# Mutating an antibody Fv against a putative bacterial pterin-4-alpha-carbinolamine dehydratase

A glutamate at the very end of the chain marks the acidic site on this target, a putative pterin-4-alpha-carbinolamine dehydratase from bacteria. However believable they look, all structures and binding effects here are computed, not measured.

Target: MADLLNAQDIKSWLKKLPNWDHDKKHIERAFEFDDFSQAIEFVNGVAEIAEEDDHHPEIDIRYSKVTLRLSTHSEGGLTDLDFEVAEKIDTLVDE

Starting Fv: VH: QVQLVQSGAEVKKPGASVKVSCKAFGYTFKHYAIHWVRQAPGQGLEWVGWIYLRSGKTNYAQKFQGRVTMTRDTSISTAYMELSRLRSDDTAVYYCARMKPFSPPEYKLDYWGQGTMVTVSS VL: DIQMTQSPSSVSASVGDRVTIACRASQSIDNRLNWYQQRPGKAPQLLIYAADKLRSGVPSRFSGSGSGTDFTLTINSLQPEDFATYYCQQNYSKPWTFGGGTKLEIK

The two are predicted to dock like this:
């Protein structure tokens, strides 16, 4: 069970995850791909991570653009789970 | 240190099949794609296709569609390319090369295997 | 399919020379152009990606330029280890096609 993070903990996590934008209760990252098929391959990778961690982002797919949004709804904000999943998602696209 | 090590040279008769392996070291295998590229003796490079290693989804050049099968075994960090109904003009060195997927516009084949010579002779 | 045309097909040059190799795409590929070096008997090695970005560890005497349809690889102050065949490759659309290669030989 994960607890709400305070502002200091959120700030610390965001330094590790510079490509994620923070907006109060959630973090968000947009991804652009060459076509719809590649976007779906990426989303399937995200789905695998989400199922393994039992923690699922909101996924918005607009043709070749995917926007992922993470929060811990049951806690009403951000927890370590949100950032841990975001970190794993970054490994799909980063070196 | 990142390394791709391929299986040894093969000599085949026309009509046979060949399966080339490519074992990865030094990185998280399933986070990448593997491309296969061939080079006939004295000739340039020809793209055969690629495989996404997480999903196993493949994309083949139309020329090879129906004769090539690309697979992987993530438990041993190994990709495979099988080419069937071999002809003499399939004689080539077959290379595997890795690509980080989902990285437009900076796709690149940054590490290559040493190559596998496949000779098809009657 | 996008055709990639390299020129010249071969060039003779001396150590210390500046060499320029051209690659032309049959349609615009933006900056989706990579350069590979292949020494005799060896696998190709990535030199440049995204038209002008050097791979880490590649000497600064190599540079790439161009966008759209016309691309150039330049080698300043040629060294003995630079005698090889150079290939361009587009990654704009499938199939990912290579140029025919440019063989750089010692004069």
């Amino acid at each position: 069970m994960a607890d709400l993070l305070n502002a200091q903990d959120i700030k610390s996590w965001l330094k590790k995850l510079p490509n994620w934008d923070h907006d109060k209760k959630h973090i968000e990252r947009a991804f652009e791909f060459d076509d719809f098929s590649q976007a779906i391959e990426f989303v399937n990778g995200v789905a695998e991570i989400a199922e393994e961690d039992d923690h699922h982002p909101e996924i918005d797919i607009r043709y070749s653009k995917v926007t992922l949004r993470l929060s811990t709804h049951s806690e009403g904000g951000l927890t370590d789970l949100d950032f841990e999943v975001a970190e794993k998602i970054d490994t799909l696209v980063d070196e | 240190q990142v390394q791709l090590v391929q299986s040894g040279a093969e000599v085949k008769k026309p009509g046979a099949s060949v399966k080339v392996s490519c074992k990865a070291f030094g990185y998280t295998f399933k986070h990448y794609a593997i491309h296969w590229v061939r080079q006939a003796p004295g000739q340039g490079l020809e793209w055969v296709g690629w495989i996404y290693l997480r999903s196993g989804k493949t994309n083949y050049a139309q020329k090879f569609q129906g004769r090539v099968t690309m697979t992987r075994d993530t438990s041993i960090s190994t990709a495979y390319m099988e080419l069937s109904r071999l002809r003499s003009d399939d004689t080539a060195v077959y290379y595997c090369a890795r690509m980080k997927p989902f990285s437009p516009p900076e796709y690149k084949l940054d590490y290559w295997g040493q190559g596998t010579m496949v000779t098809v002779s009657s | 399919d996008i055709q990639m045309t390299q020129s010249p097909s071969s060039v003779s040059a001396s150590v210390g020379d500046r060499v320029t190799i051209a690659c032309r795409a049959s349609q615009s590929i933006d900056n989706r152009l990579n350069w590979y070096q292949q020494r005799p008997g060896k696998a190709p090695q990535l030199l440049i990606y995204a038209a002008d970005k050097l791979r880490s560890g590649v000497p600064s005497r190599f540079s790439g330029s161009g966008s759209g349809t016309d691309f150039t690889l330049t080698i300043n102050s040629l060294q003995p280890e630079d005698f090889a065949t150079y290939y361009c490759q587009q990654n704009y659309s499938k199939p990912w096609t290579f140029g025919g290669g440019t063989k750089l030989e010692i004069k």

Antibody residues are marked HC (heavy chain) or LC (light chain), and unmarked residues are the target's. Numbering is sequential along each chain.

At the start, HC K30 and HC R54 form salt bridges with E48, while HC Y52 rests against E41 and HC S55 hydrogen-bonds to it. In CDR-H3, HC K100 bonds to the backbone of T91 and D94, HC F102 sits among F33, Q38, E41, F42, L92 and V93, HC Y107 bonds to Q38, and HC D110 lies near the like-charged terminal E95. LC R32 pairs with D34.

## HC S55A, HC P101I and LC R32T

With HC S55A, HC P101I and LC R32T, the design ranks far below the start. Alanine lacks the hydroxyl that bonded to E41, and threonine cannot keep the salt bridge to D34, while HC P101 had no stable contact. The polar losses may matter, but the complex is too uncertain to confirm this.

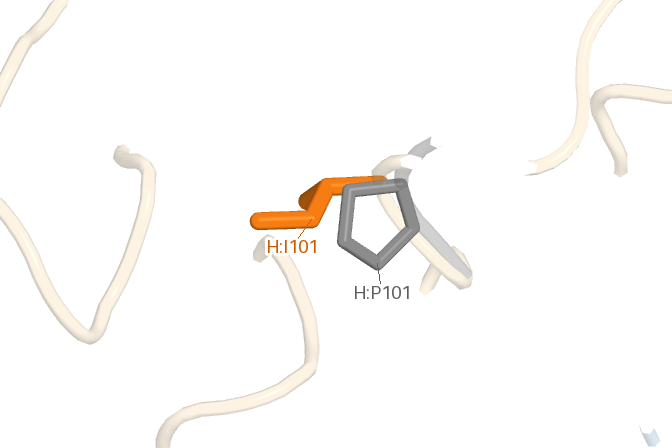
HC P101I, with the old side chain gray and the new one orange; target residues, blue in close-ups, are too distant to appear. The close-ups each come from a single predicted structure, whose polar contacts are dashed; the description keeps to bonds found in a majority of the models.

## HC F102H and HC K108R

Predicted affinity decreases sharply with HC F102H and HC K108R. A smaller, more polar ring replaces the phenylalanine nestled against F33, F42 and L92, whereas HC K108 only grazed E95. Lost hydrophobic contact is a plausible cause in this background, though no reliable binding geometry emerges.

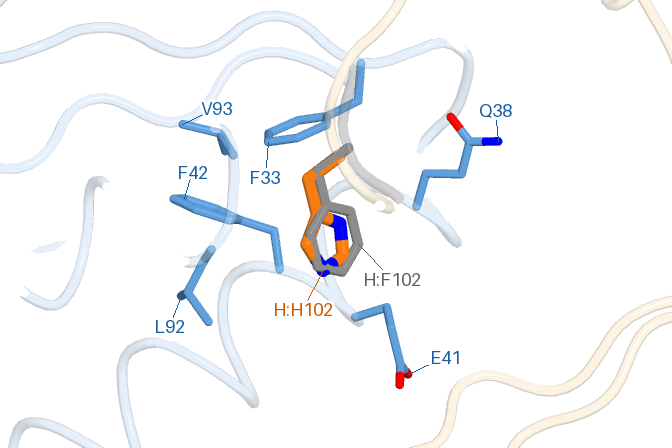
HC F102H beside target F33, Q38, E41, F42, L92 and V93.

## HC K30R and HC H31Y

Together, HC K30R and HC H31Y are predicted to be helpful, and both are kept. The arginine retains the E48 salt bridge and also reaches E52, as suits its broad, charged head. The histidine only brushed T91, but tyrosine lies against T91 and L92. HC R54 also gains a salt bridge to E41 and contact with N44. Either mutation could be responsible.

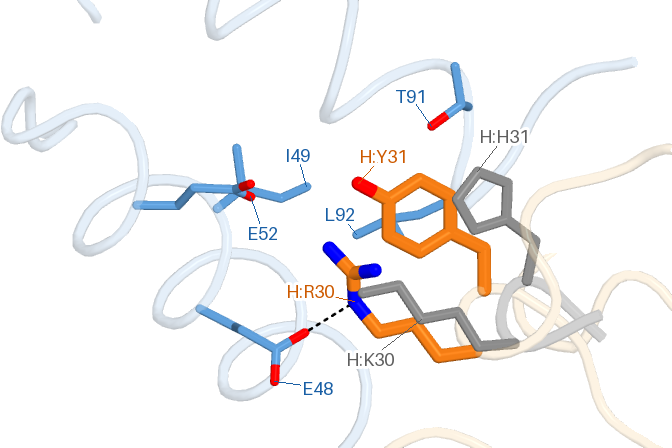
HC H31Y and HC K30R with target E48, I49, E52, T91 and L92.

## HC I34M, HC E106D and LC Y92N

Adding HC I34M, HC E106D and LC Y92N makes computed binding go up, so all three carry forward. None of these positions touches the target consistently, before or after, and the contacts do not explain the gain. An effect on loop shape is possible.

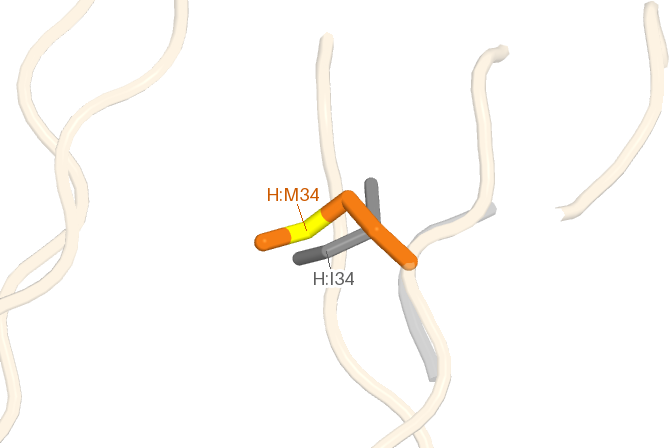
HC I34M, with no target residue near enough to draw.

## HC P101T and HC K108R

The design with HC P101T and HC K108R ranks much lower than the best design so far. The proline's backbone had been hydrogen-bonding to Q38, which threonine hardly reaches. The salt bridge from HC 108 moves from E95 to D94, and HC K100 loses its bond to the D94 backbone. This suggests an unfavorable shift of CDR-H3, even though HC D110 no longer sits near E95.

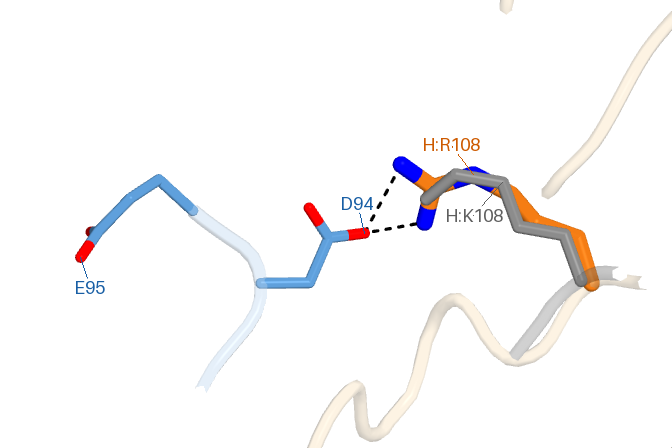
HC K108R next to target D94 and E95.

## HC K57R, HC F102H, HC K108R and LC R32K

With HC K57R, HC F102H, HC K108R and LC R32K, the modelled interaction gets stronger, making this the best design so far. HC 102 trades its hydrophobic contacts for a hydrogen bond to E95, and HC S103 gains contact with F31. The new arginines preserve existing links, HC 57 to S37 and HC 108 to E95, while LC K32 only skims D34. The salt bridge from HC R54 switches from E41 to E48.

HC F102H and HC K108R were predicted to be very harmful as a pair in the starting antibody, so their effect appears to depend on the surrounding sequence.

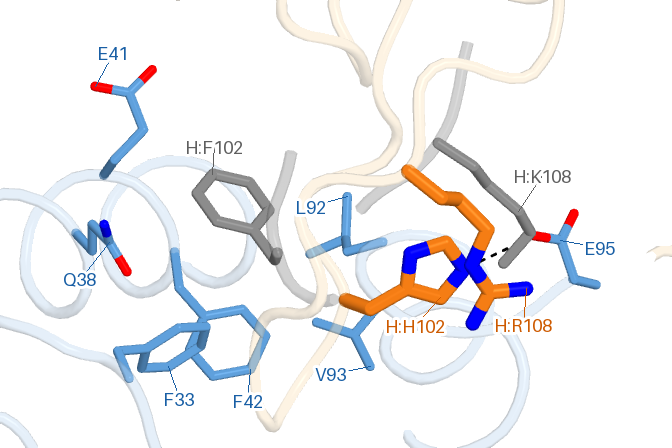
HC F102H and HC K108R with target residues including F33, F42, L92 and E95.

## HC K100E, HC P104L and HC R108N

Computed binding goes down steeply with HC K100E, HC P104L and HC R108N, and the antibody cannot be placed reliably. Glutamate cannot donate the lysine's hydrogen bonds to the T91 and D94 backbone, and asparagine gives up the E95 salt bridge. HC P104 had little contact with E32, so a more negative loop facing an acidic tail is the likelier problem.

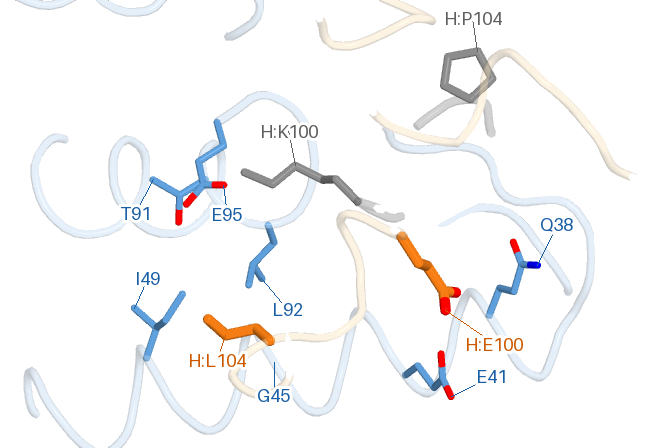
HC K100E and HC P104L with target residues including T91, L92 and E95.

## HC S55K and LC K32H

The pair HC S55K and LC K32H is predicted to be very harmful. The serine hydrogen-bonded to E41, while the LC lysine made only a glancing contact with D34. A lysine near E41 has an appealing charge but may be too long for the serine's place. There is no dependable complex to check this against.

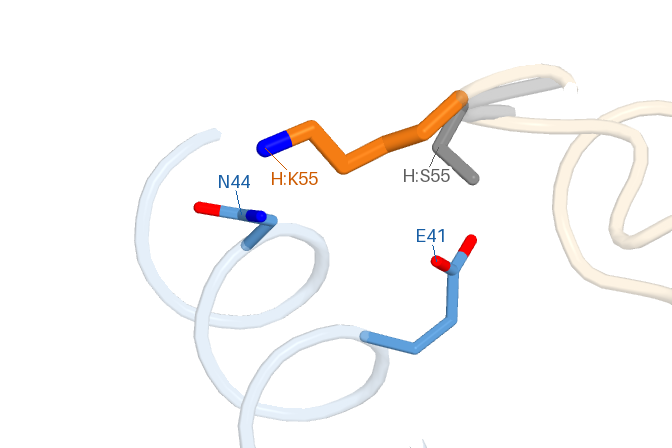
HC S55K, overlaid on the earlier design's pose, with target E41 and N44.

## HC Y52V, HC S103N and HC R108Q

HC Y52V, HC S103N and HC R108Q leave the modelled interaction much weaker. Valine still touches E41, and asparagine keeps the bond to the E32 backbone but loses F33. Glutamine makes no lasting contact where arginine paired with E95. Hydrogen bonds from HC R57 to S37 and HC K100 to T91 also disappear, so the cost may be spread over several polar links.

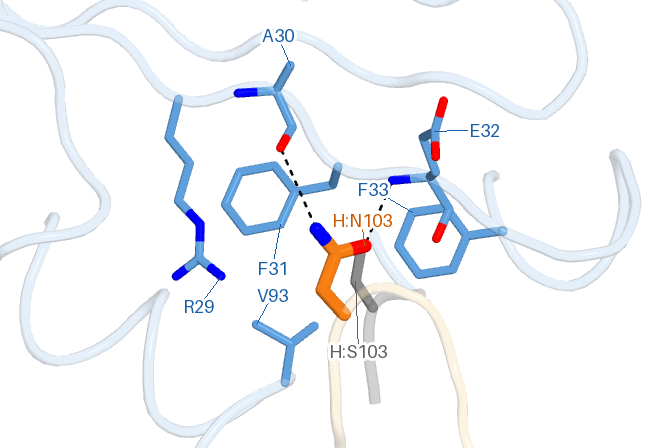
HC S103N beside target R29 through F33 and V93.

## HC Y52H, HC R54N, HC S103W and HC P105R

Combining HC Y52H, HC R54N, HC S103W and HC P105R greatly decreases predicted affinity. The CDR-H2 mutations shrink the ring against E41 and remove a charge paired with E48. In CDR-H3, large side chains replace compact ones that fitted along F31, F33 and D34. Lost attraction and crowding are both plausible, but the new contacts are uncertain.

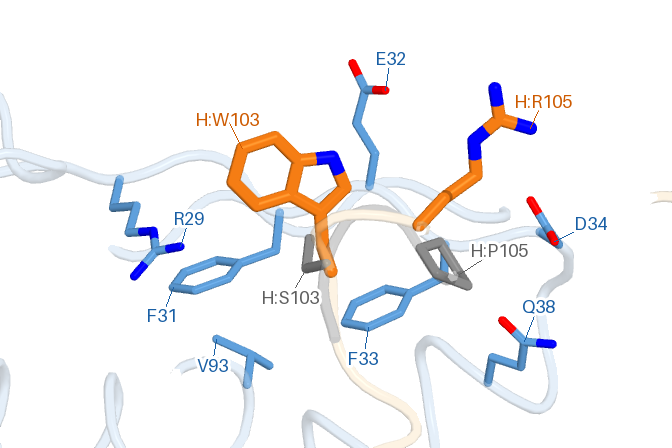
HC S103W and HC P105R, overlaid on the earlier design's pose, near target F31, E32, F33 and D34.

## HC R30Y, HC R54T and HC S55Y

A design carrying HC R30Y, HC R54T and HC S55Y ranks far lower. The arginines' salt bridges to E48 vanish. HC T54 makes a backbone hydrogen bond to E41, but HC Y30 merely grazes E41, and HC Y55 does the same with I40 and N44. Farther away, HC H102 and HC Y107 lose their bonds to E95 and Q38. These neutral residues seem poor substitutes along an acidic helix.

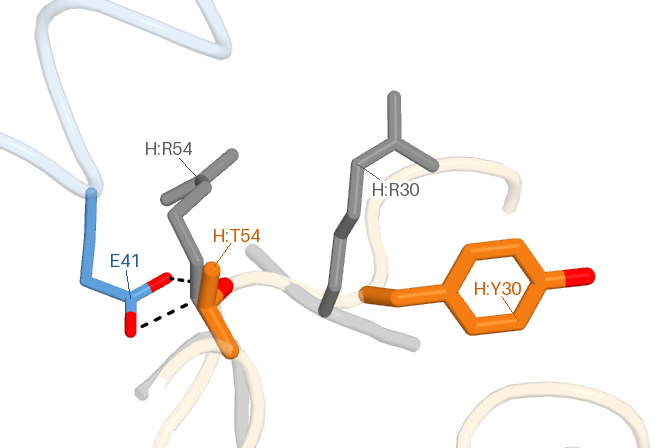
HC R54T and HC R30Y near target E41, with the old binder overlaid on the new pose.

## HC Y32F, HC L53S, HC S103Y and HC Y107L

With HC Y32F, HC L53S, HC S103Y and HC Y107L, computed binding drops a long way. The first two positions had no regular target contact. Leucine cannot reproduce the hydrogen bonds from HC Y107 to D34 and Q38, and tyrosine adds bulk where HC S103 met F31, F33 and V93. With no trustworthy placement, the cause stays open.

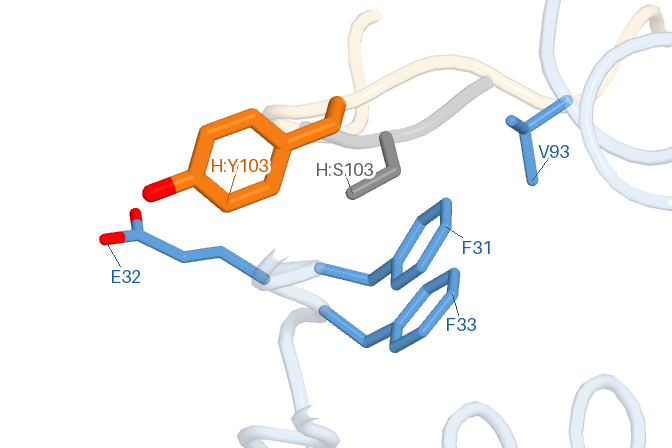
HC S103Y, overlaid on the earlier design's pose, with target F31, E32, F33 and V93.

## HC S103V, HC P104N and HC P105A

The neighboring mutations HC S103V, HC P104N and HC P105A are predicted to do considerable harm. They replace the serine bonded to the E32 backbone and both prolines, of which HC P105 lay against F33 and D34. Prolines restrict backbone motion, so the loop may become too flexible, although the modelled complex is too doubtful to tell.

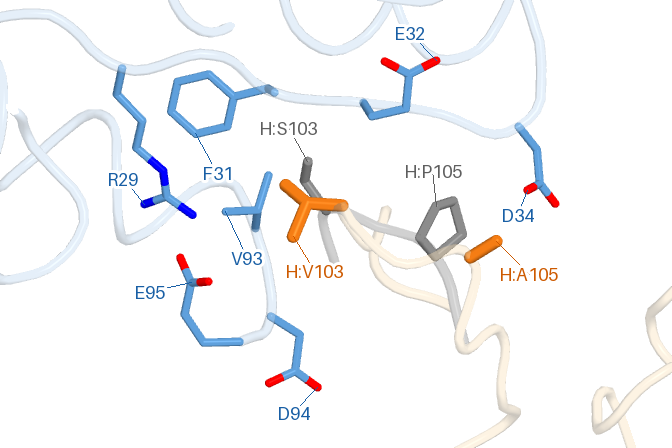
HC S103V and HC P105A with target residues including F31, E32, D34 and V93.

## HC R30T, HC H102F and HC S103Y

The modelled interaction gets far weaker with HC R30T, HC H102F and HC S103Y. Threonine loses the E48 salt bridge, and phenylalanine rests against D94 and E95 without histidine's hydrogen bond. It does not regain its original hydrophobic site. The tyrosine looks well seated, keeping the serine's contacts and adding a backbone-to-backbone bond with V93, yet extra contacts need not mean a higher rank.

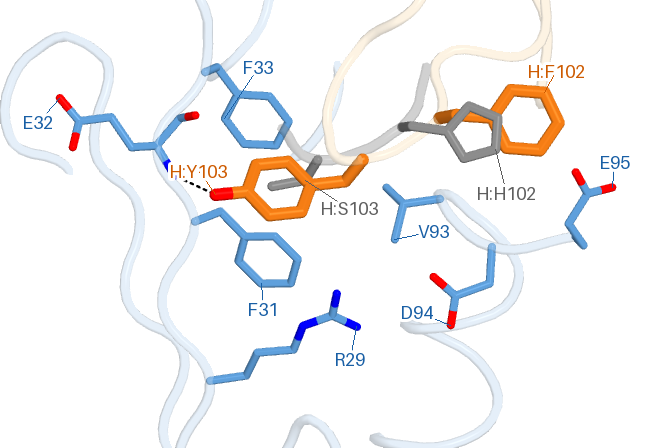
HC S103Y and HC H102F with target F31 through F33 and V93 through E95.

## HC R30W, HC S55Y and HC S103R

Predicted affinity falls heavily with HC R30W, HC S55Y and HC S103R. Tryptophan cannot form the E48 salt bridge, and long side chains replace the serines bonded to E41 and the E32 backbone. The antibody finds no convincing position, perhaps because these close polar contacts leave little room.

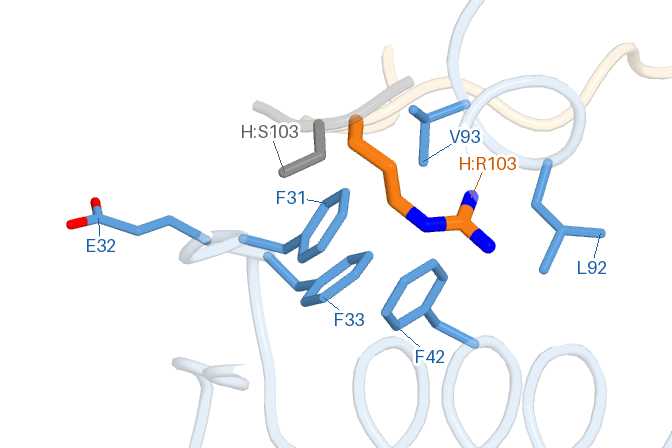
HC S103R among target F31, E32, F33, F42, L92 and V93.

## HC A33S, HC H102F and HC S103Y

HC A33S, HC H102F and HC S103Y put the design far below the best design so far. HC 33 has no steady contact in either form. Phenylalanine again forfeits the E95 hydrogen bond, tyrosine again adds the V93 backbone bond, and HC P105 loses F33. A new salt bridge from LC K94 to D35 does not rescue the result. Since HC R30 is intact this time, suspicion falls on the shared CDR-H3 pair.

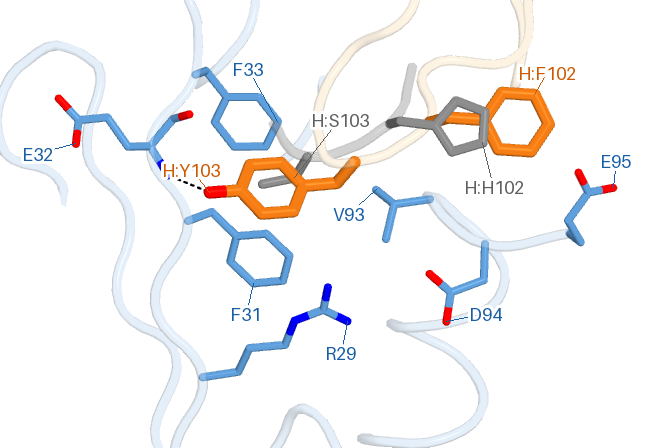
HC S103Y and HC H102F near target F31, F33, V93, D94 and E95.

## HC R30T, HC R57K, HC P101I and HC S103Y

Computed binding goes down markedly with HC R30T, HC R57K, HC P101I and HC S103Y. Isoleucine settles against F33, Q38 and E41, where proline made only faint contacts, and tyrosine again bonds to V93. However, HC 30 loses its E48 salt bridge, HC 57 its S37 hydrogen bond, and HC H102 its E95 hydrogen bond. The added packing apparently fails to repay those losses.

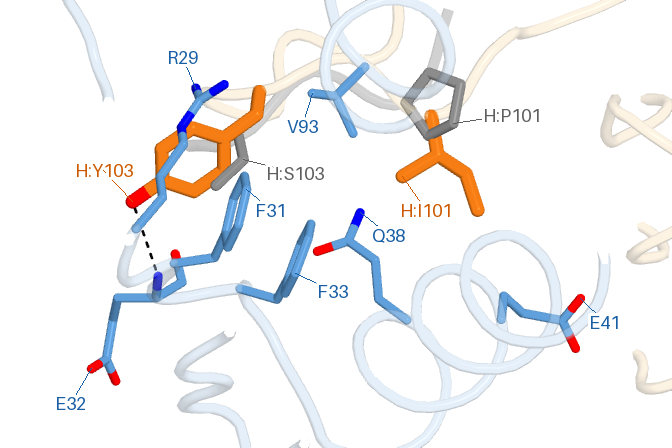
HC S103Y and HC P101I with target residues including F31, F33, Q38, E41 and V93.

## The best design and what the target wants

The best design overall comes from the step adding HC K57R, HC F102H, HC K108R and LC R32K. It also carries HC K30R, HC H31Y, HC I34M, HC E106D and LC Y92N. It ranks far higher than the start, and its interface is predicted with confidence.

Final Fv: VH: QVQLVQSGAEVKKPGASVKVSCKAFGYTFRYYAMHWVRQAPGQGLEWVGWIYLRSGRTNYAQKFQGRVTMTRDTSISTAYMELSRLRSDDTAVYYCARMKPHSPPDYRLDYWGQGTMVTVSS VL: DIQMTQSPSSVSASVGDRVTIACRASQSIDNKLNWYQQRPGKAPQLLIYAADKLRSGVPSRFSGSGSGTDFTLTINSLQPEDFATYYCQQNNSKPWTFGGGTKLEIK

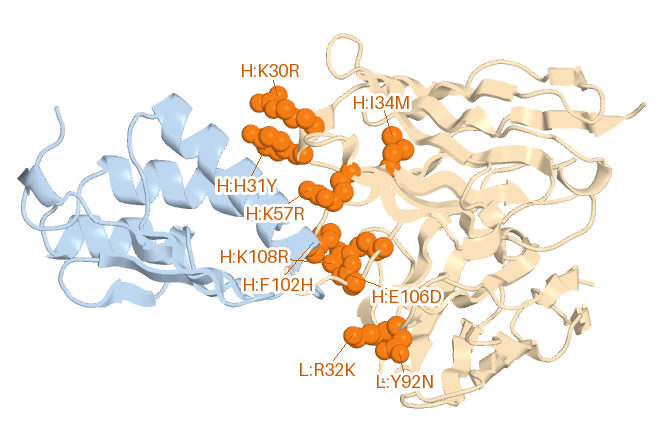
The final complex, with the target pale blue, the binder pale orange and side chains that differ from the start as orange spheres.

The predictions favor positive charges and hydrogen-bond donors placed around the acidic residues. Along the helix, that means arginines at HC 30 and HC 54 for E48, a small hydroxyl at HC 55 beside HC Y52 for E41, and a donor at HC 57 for S37. At the tail, HC K100 holds the T91 and D94 backbone, HC H102 and HC R108 engage E95, and the ring of HC Y31 covers L92. HC D110 remains near E95, a possible repulsion that no mutation at that position tests.

Along F31 to D34, the predictions favor a compact loop with HC S103 and HC P105, supported by HC Y107 bonding to D34 and Q38. They disfavor designs that remove the positive partners of E48 or the tail, replace the CDR-H3 prolines, or enlarge HC S55 or HC S103. Because every design changes several residues, these preferences are inferred from combinations. The recurring pattern to avoid is gaining bulk and contact area at the expense of salt bridges and hydrogen bonds.